# Shaping a nanobody against a bacterial glutaredoxin domain

The target is a bacterial protein containing a glutaredoxin domain, and the sequence used here may be just one domain of it. The site is a helical surface rich in lysine and arginine, together with neighbouring loops.

Target sequence: MEFLLFTYPNCPKCEELKKYLKETNFEGQECSLVLKESKIKIREFLKFIKRDDKGAVIIPTLILQEDGQAVAVLNNREELEDWLRSRA

Starting nanobody, 119 residues: QVKLQESGGGLVQPGGSLRLSCASSVPLSSFIEMGWYRQAPGKQRELVAGIILLELLLYADSVKGRFTISRDDAKNTVFLQMNSLTTEDTAVYYCNAEPLSPRDEGDYWGQGTQVTVSS

The predicted pose of the binder on its target:
């Protein structure tokens, strides 16, 4: 299982999810959206990205991949915990 | 050379509205991101709203629900609609554009437009 975690500065939910991911055996990377390469990378997932009722991207966005295919799009620690339990 | 020209700032009462415009000398598709930053006296410049790839909208938490970023591609212009303004929104607002092409060095910035929210 590999992850891409899209974040932005001053985001407590991002920090919470990062701490939880370190306790997993998942490999992956944080993609801060202040960086040009992260803005390019998120383009691959535009059709999967969740948005609020005002059209803004929900941060953080965690993309879980298996064999190069997105299998989950999660926005907080609770959703990741629920997703992991559903697979057990 | 890319030029960004801002307009629409001014003095407004609390609860009021303003609309900022930023006209680009080149098509907006030349940028990976365009957006608005603001800087109040004694504070660091902060992101207000942005558009990544002309599609992904980002807002600072302090402005969500009150501010709306939009664009008019035919006019090479990005807008910031600011509603329900408070005195804490008083700042110089800057238009910013990050180039898509790696041959360009750094971001482009407008000169800034003052927004003052006061009774």
């Amino acid at each position: 299982m590999e992850f891409l975690l899209f974040t932005y500065p001053n985001c407590p939910k991002c920090e919470e999810l990062k701490k939880y991911l370190k306790e997993t055996n998942f490999e992956g990377q944080e993609c801060s959206l202040v960086l040009k390469e992260s803005k390019i990378k998120i383009r691959e997932f535009l059709k999967f990205i969740k948005r609020d009722d005002k059209g803004a991207v929900i941060i953080p966005t965690l993309i879980l991949q298996e064999d190069g295919q997105a299998v989950a799009v999660l926005n907080n620690r609770e959703e990741l915990e629920d997703w992991l339990r559903s697979r057990a | 050379q890319v030029k960004l020209q801002e307009s629409g700032g001014g003095l407004v009462q609390p609860g009021g509205s303003l609309r900022l415009s930023c006209a680009s000398s080149v098509p907006l598709s030349s940028f990976i991101e365009m957006g608005w930053y603001r800087q109040a006296p004694g504070k660091q410049r902060e992101l207000v709203a942005g558009i990544i790839l002309l599609e992904l909208l980002l807002y600072a938490d302090s402005v969500k629900g009150r501010f709306t970023i939009s664009r008019d591609d035919a006019k090479n212009t990005v807008f910031l609609q600011m509603n329900s303004l408070t005195t804490e929104d008083t700042a110089v607002y800057y238009c910013n554009a990050e180039p898509l092409s790696p041959r360009d060095e750094g971001d482009y910035w407008g000169q800034g437009t003052q927004v003052t929210v006061s009774s």

Residues are numbered sequentially along each chain, without an antibody numbering scheme. Every structure and every effect on binding here is computed, not measured.

At the start, the binder's CDR1 and CDR3 meet the target around K36 and K39, while CDR2 reaches from target L33 and R43 to the loop holding V57. Each candidate makes one or two swaps in the incumbent, the best design so far.

## 1. L56M/L57I

The L56M/L57I candidate's affinity is estimated to be lower than the starting design's, so the start remains the incumbent. Binder L56 rests against target I42, L46 and V57, while binder L57 forms a backbone hydrogen bond with target V57. Both swaps are hydrophobic, but methionine is more flexible and isoleucine branches closer to the backbone. The candidate has no reliable pose, and either swap could be responsible.

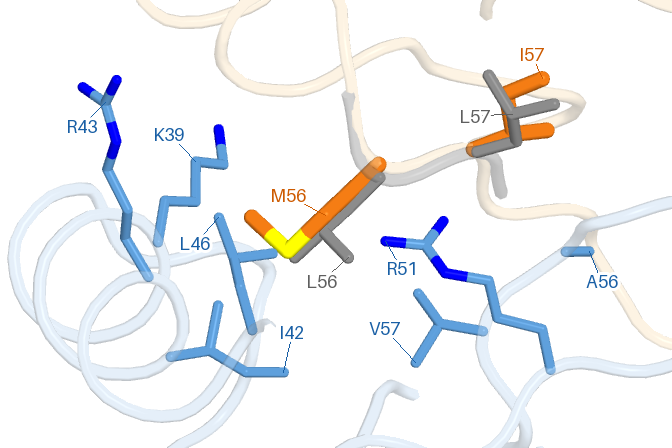
L56M/L57I near target I42, L46 and V57, with old side chains gray, new ones orange and target residues blue. Here and below, any dashes link polar atoms that lie close in one sampled model; some don't hold up in repeat predictions, and the text doesn't count them.

## 2. I52Y/L58V

When I52Y/L58V is introduced, predicted binding declines sharply. In the incumbent, binder I52 lies against target L33 and K39, and binder L58 against target Y8 and I59. Tyrosine may crowd the first spot, or valine may fall short of the second, but the modelled complex is too uncertain to say.

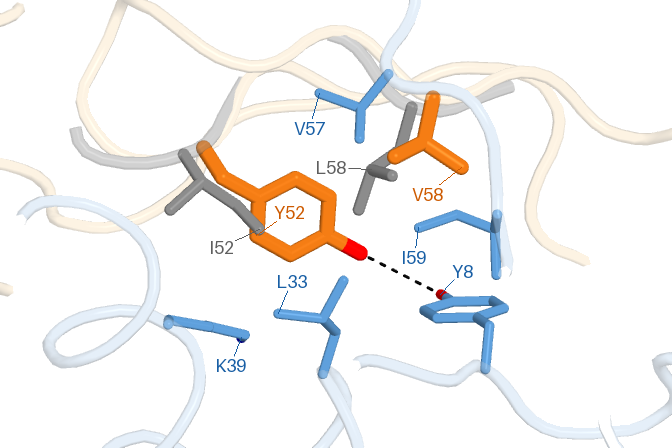
I52Y/L58V with target Y8, L33, K39 and I59.

## 3. I52A

Should I52A be adopted, the target is expected to be held far more weakly. Alanine removes most of the side chain that meets target L33 and K39, and no dependable pose emerges. Because the swap comes alone, it suggests that this nonpolar packing matters.

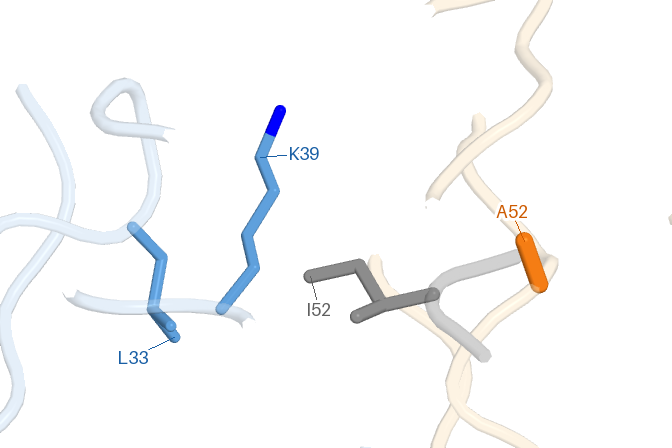
I52A beside target L33 and K39, with the candidate laid onto the earlier design's pose.

## 4. I32T/E98M

Of the incumbent and I32T/E98M, the better predicted binder is the incumbent, by a wide margin. Binder I32 touches target K36, K39 and I40, and binder E98 forms a salt bridge with K39. Threonine makes a nonpolar contact more polar, and methionine removes the charge that pairs with lysine. Either could explain why the candidate finds no convincing placement.

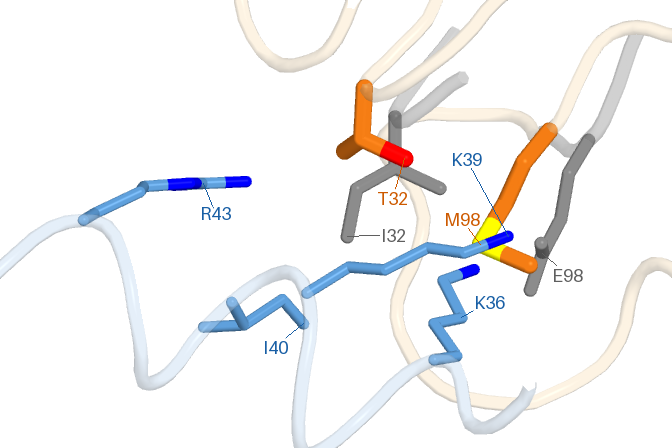
I32T/E98M among target K36, K39, I40 and R43.

## 5. I32V/E105L

The affinity of I32V/E105L is estimated to be higher than the incumbent's, and it becomes the new incumbent. Binder V32 keeps target K36 and K39 but lets go of I40. Binder position 105 has no lasting target contact before or after.

Elsewhere, binder K64 gains a salt bridge with target D52, and binder L57 meets target A56. Binder I52 loses target L33, and binder L56 loses target V57. A small resettling may underlie the gain, but neither swap can take the credit alone.

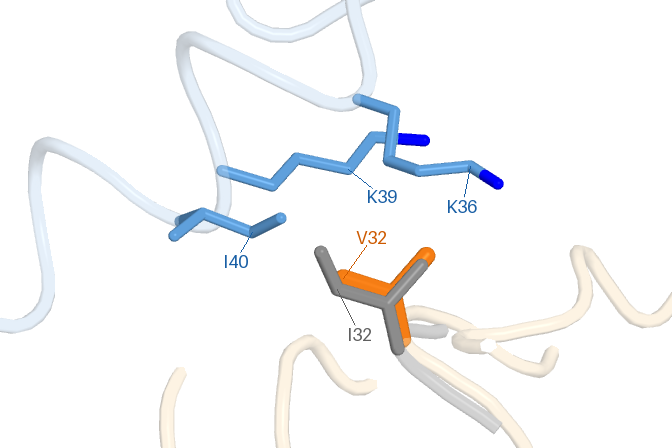
I32V beside target K36, K39 and I40.

## 6. V32S/L57I

With V32S/L57I, predicted binding falls steeply, so the incumbent stays. Serine strips away nonpolar surface that binder V32 offers to target K36 and K39. Isoleucine may alter how binder position 57 lies along target G55, A56 and V57. There is no trustworthy pose, as with the earlier pair containing L57I, though that swap is never tested alone.

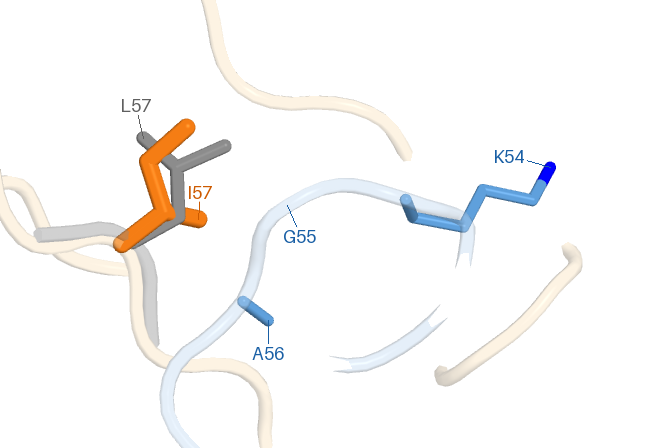
L57I next to target K54, G55 and A56.

## 7. L53W/Y59G

Adopting L53W/Y59G is expected to loosen the hold on the target greatly. Binder L53 leans on target R43, and binder Y59 covers target A56. Tryptophan adds considerable bulk, while glycine removes a ring and frees the backbone. Without a credible pose, crowding and lost packing cannot be told apart.

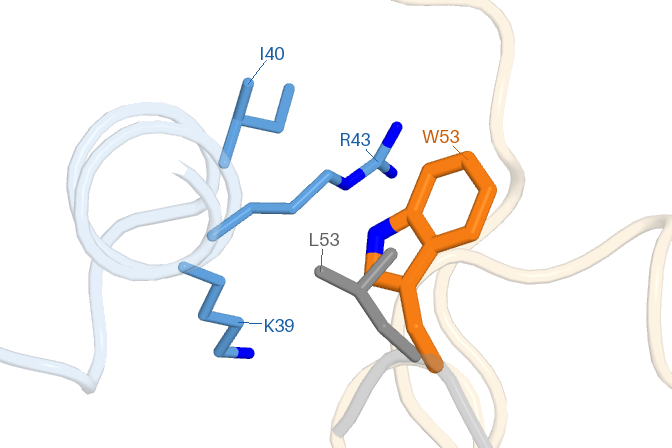
L53W near target K39, I40 and R43, with the candidate laid onto the earlier design's pose.

## 8. L53V

Between the incumbent and L53V, the better predicted binder is the candidate by far, and it takes over. Binder V53 keeps the contact with target R43 and adds L46. Binder I52 regains target L33, binder K64 touches target K54, and binder L100 reaches target I40. Binder L57 and L58 lose target A56 and I59, respectively.

This gain belongs to a single swap. The shorter side chain plausibly lets the binder sit more snugly against the helix.

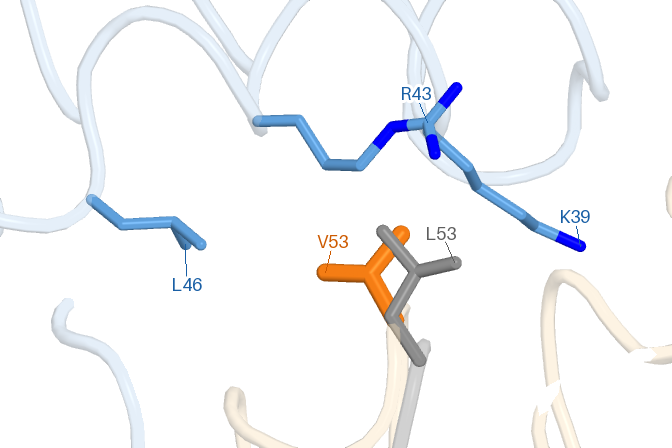
L53V with target K39, R43 and L46.

## 9. I52Q

The I52Q candidate's estimated affinity is far below the incumbent's. Glutamine puts a polar amide where binder I52 meets target L33 and K39, and the pose becomes unreliable. Taken with alanine and the paired tyrosine swap, this suggests that both nonpolar character and shape matter here.

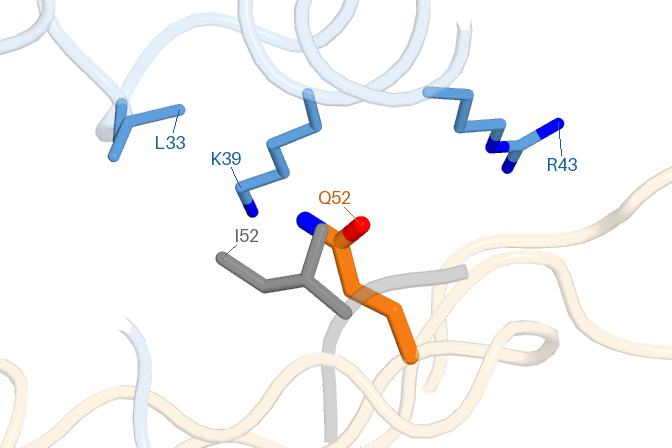
I52Q beside target L33, K39 and R43.

## 10. V32K/L56M

When V32K/L56M enters the incumbent, computed binding drops heavily. Binder V32 now touches only target K39, so a lysine there could bring like charges together. Methionine replaces binder L56, which nestles among target I42, L46, I49 and V57. Repulsion or a poorer fit could be at work, and no firm pose is available to decide.

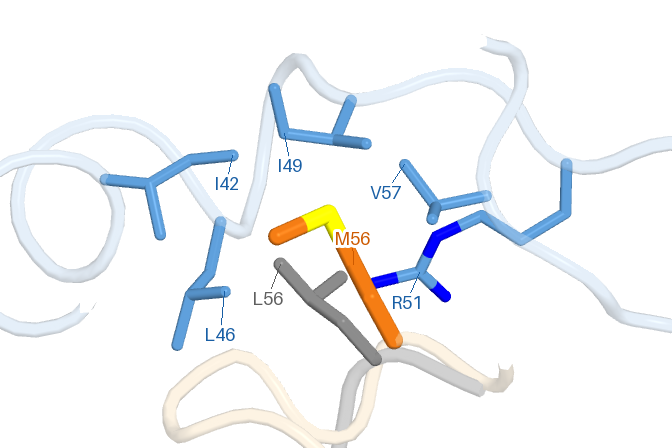
L56M among target I42, L46, I49 and V57, with the candidate laid onto the earlier design's pose.

## 11. E55I/L57P

If E55I/L57P is adopted, the predicted grip on the target is much weaker. Binder E55 touches target L46 and forms a salt bridge with R51, whereas I55 has only a backbone hydrogen bond to R51. Binder P57 keeps the backbone bond with target V57 and the contact with G55, adding A56.

Further away, binder K64 loses target D52 and K54, and binder L100 loses target I40. The missing salt bridges are a plausible cost, although proline may also reshape the loop.

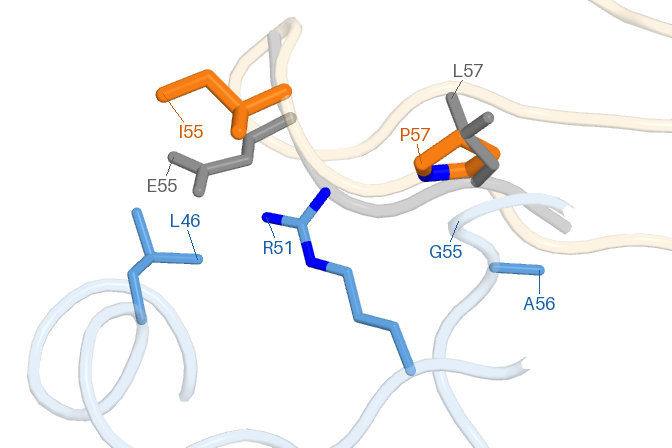
E55I/L57P with target L46, R51, G55 and A56.

## 12. Y59V/S101Y

Of Y59V/S101Y and the incumbent, the incumbent is predicted to bind much better. Binder V59 still touches target A56, but Y101 lacks the backbone hydrogen bond that binder S101 makes to target K36. Binder R103 picks up such a bond, and binder L58 regains target I59. Meanwhile, binder I52 loses target L33 and binder K64 loses target K54. These mixed changes do not readily account for so large a drop.

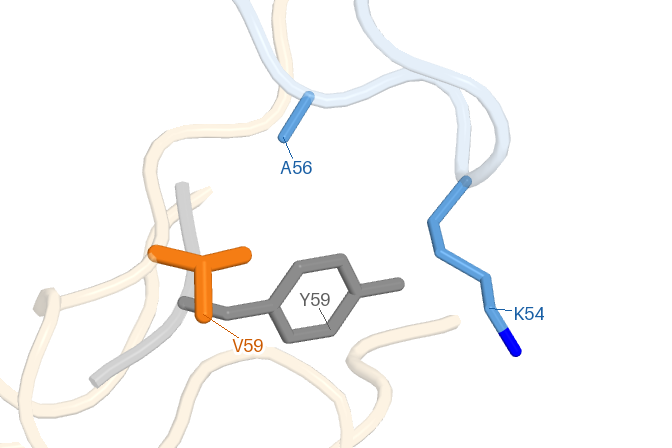
Y59V near target K54 and A56.

## 13. E33D/L100N

For E33D/L100N, estimated affinity is much lower than the incumbent's. Aspartate keeps the charge of binder E33 but may be too short to preserve its salt bridge with target K39. Asparagine puts a polar group where binder L100 meets target I40. Both explanations remain inferences, since the candidate cannot be placed with confidence.

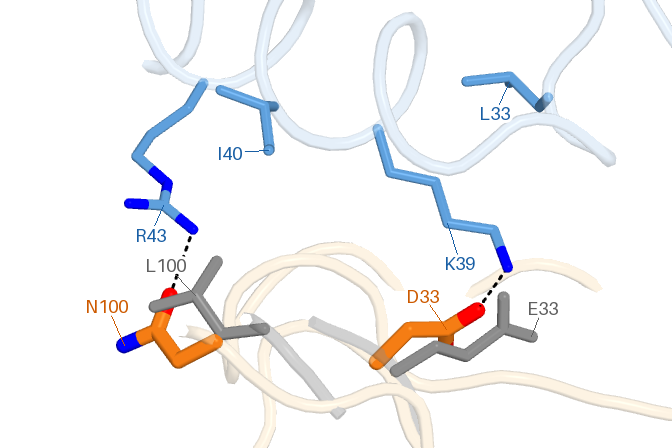
E33D/L100N with target L33, K39, I40 and R43.

## 14. P99F/L100V

Introducing P99F/L100V makes predicted binding decline severely. Binder F99 retains the backbone hydrogen bond that P99 makes to target K36. Binder V100, however, only grazes target I40 and R43, whereas leucine sits against I40. Valine may lack the reach, and removing proline may also make CDR3 floppier.

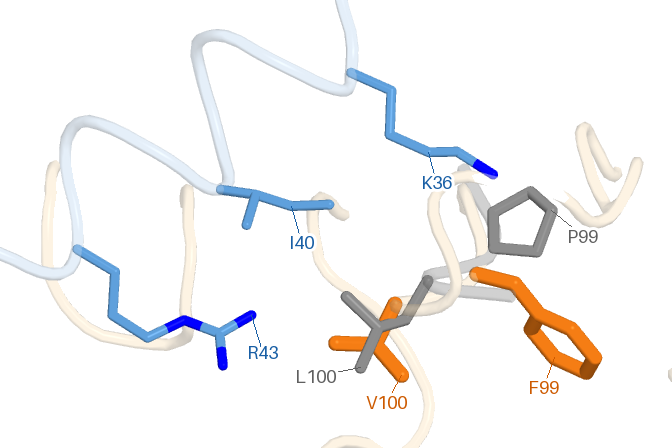
P99F/L100V near target K36, I40 and R43.

## 15. I52F/L58V

Should I52F/L58V be taken up, the target is expected to be held much less tightly. Binder I52 contacts target L33 and K39, and binder L58 now contacts target Y8 and V57. No reliable pose results. An aromatic ring may fit poorly at position 52 even without tyrosine's hydroxyl, but both aromatic swaps come with L58V, which could share the blame.

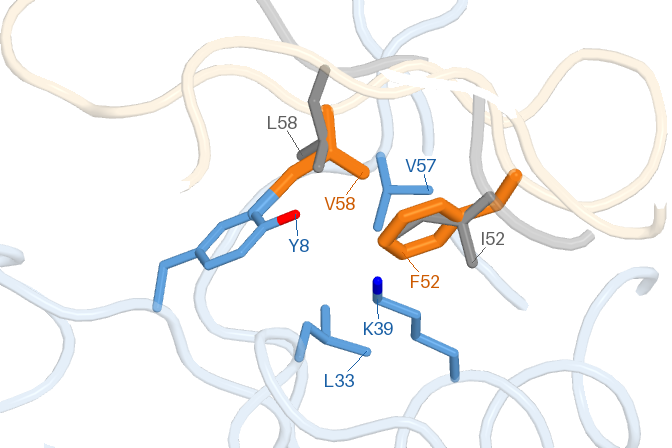
I52F/L58V with target Y8, L33, K39 and V57.

## 16. L56P/L100D

Set against L56P/L100D, the incumbent is by far the better predicted binder. Proline shortens the side chain that binder L56 places among target I42, L46, I49 and V57, and it constrains the backbone. Aspartate brings a charge to the contact between binder L100 and target I40. The pose is uncertain, but both swaps probably sacrifice hydrophobic packing.

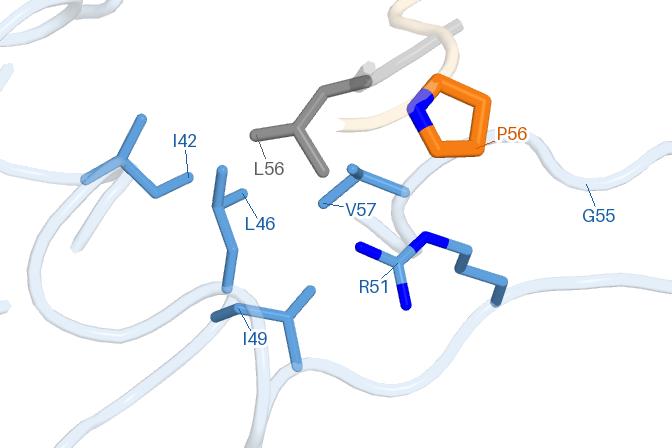
L56P among target I42, L46, I49 and V57.

## 17. L58I/D107N

The affinity of L58I/D107N is estimated to exceed the incumbent's, and both swaps are carried forward. Binder I58 touches target Y8 and V57 just as leucine does, and binder position 107 makes no persistent target contact in either form. The contacts do not explain the gain, which could come from either swap.

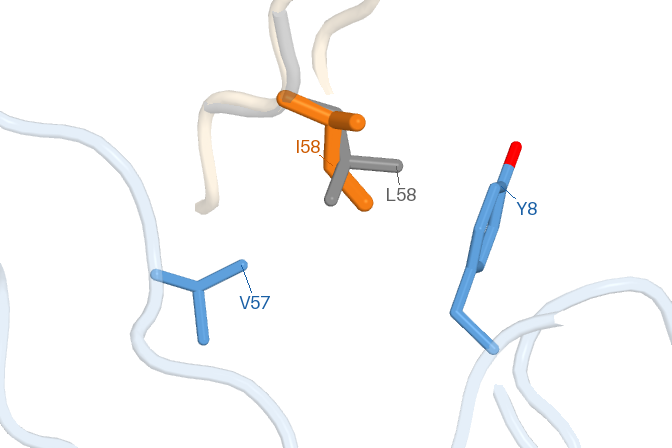
L58I against target Y8 and V57.

## 18. V32L

When V32L is introduced, predicted binding worsens greatly, and the incumbent stands. Binder L32 still touches target K39, but the nanobody takes a different pose. Isoleucine and valine, which both branch next to the backbone, are accommodated here, so leucine's shape may be what disturbs the fit.

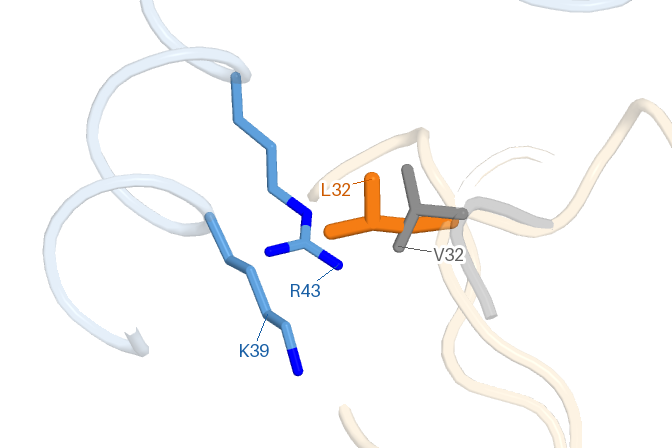
V32L near target K39 and R43, with the old binder laid onto the new pose.

## The final design

The best design overall is candidate 17, carrying I32V/L53V/L58I/E105L/D107N. It is predicted to bind far better than the start, and its interface is modelled with confidence.

Final sequence: QVKLQESGGGLVQPGGSLRLSCASSVPLSSFVEMGWYRQAPGKQRELVAGIIVLELLIYADSVKGRFTISRDDAKNTVFLQMNSLTTEDTAVYYCNAEPLSPRDLGNYWGQGTQVTVSS

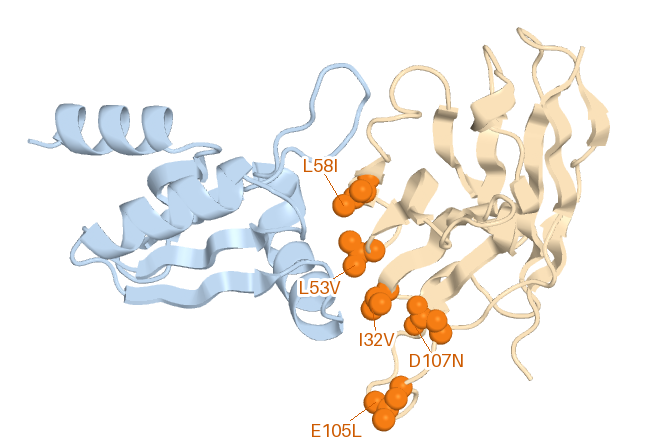
The whole final complex, with the target pale blue, the binder pale orange and side chains that differ from the start as orange spheres.

## What this target wants

The predictions favor closely fitted aliphatic side chains in the binder's CDR2: I52 against target K39, V53 against target R43, L56 among target I42, L46 and I49, and I58 against target Y8 and V57. Valine at 53 is the only gain traced to a single swap. Binder L57 pairs its backbone with target V57, and binder Y59 covers target A56. Outside CDR2, the favored design has compact V32 against target K39 and the longer L100 against target I40.

It also keeps complementary charges, with binder E33 and E98 at target K39, binder E55 at target R51, and binder K64 at target D52. Binder P99, S101 and D104 hold target K36 through hydrogen bonds involving backbone atoms.

The predictions argue most directly against alanine or glutamine at binder position 52 and leucine at 32. Paired swaps also suggest avoiding aromatics at 52 or 53, polar residues at 32 or 100, replacements for L56 or L57, and removing or shortening the interface glutamates. Even a swap between similar hydrophobic residues can change predicted binding greatly, so shape deserves as much attention as chemical class.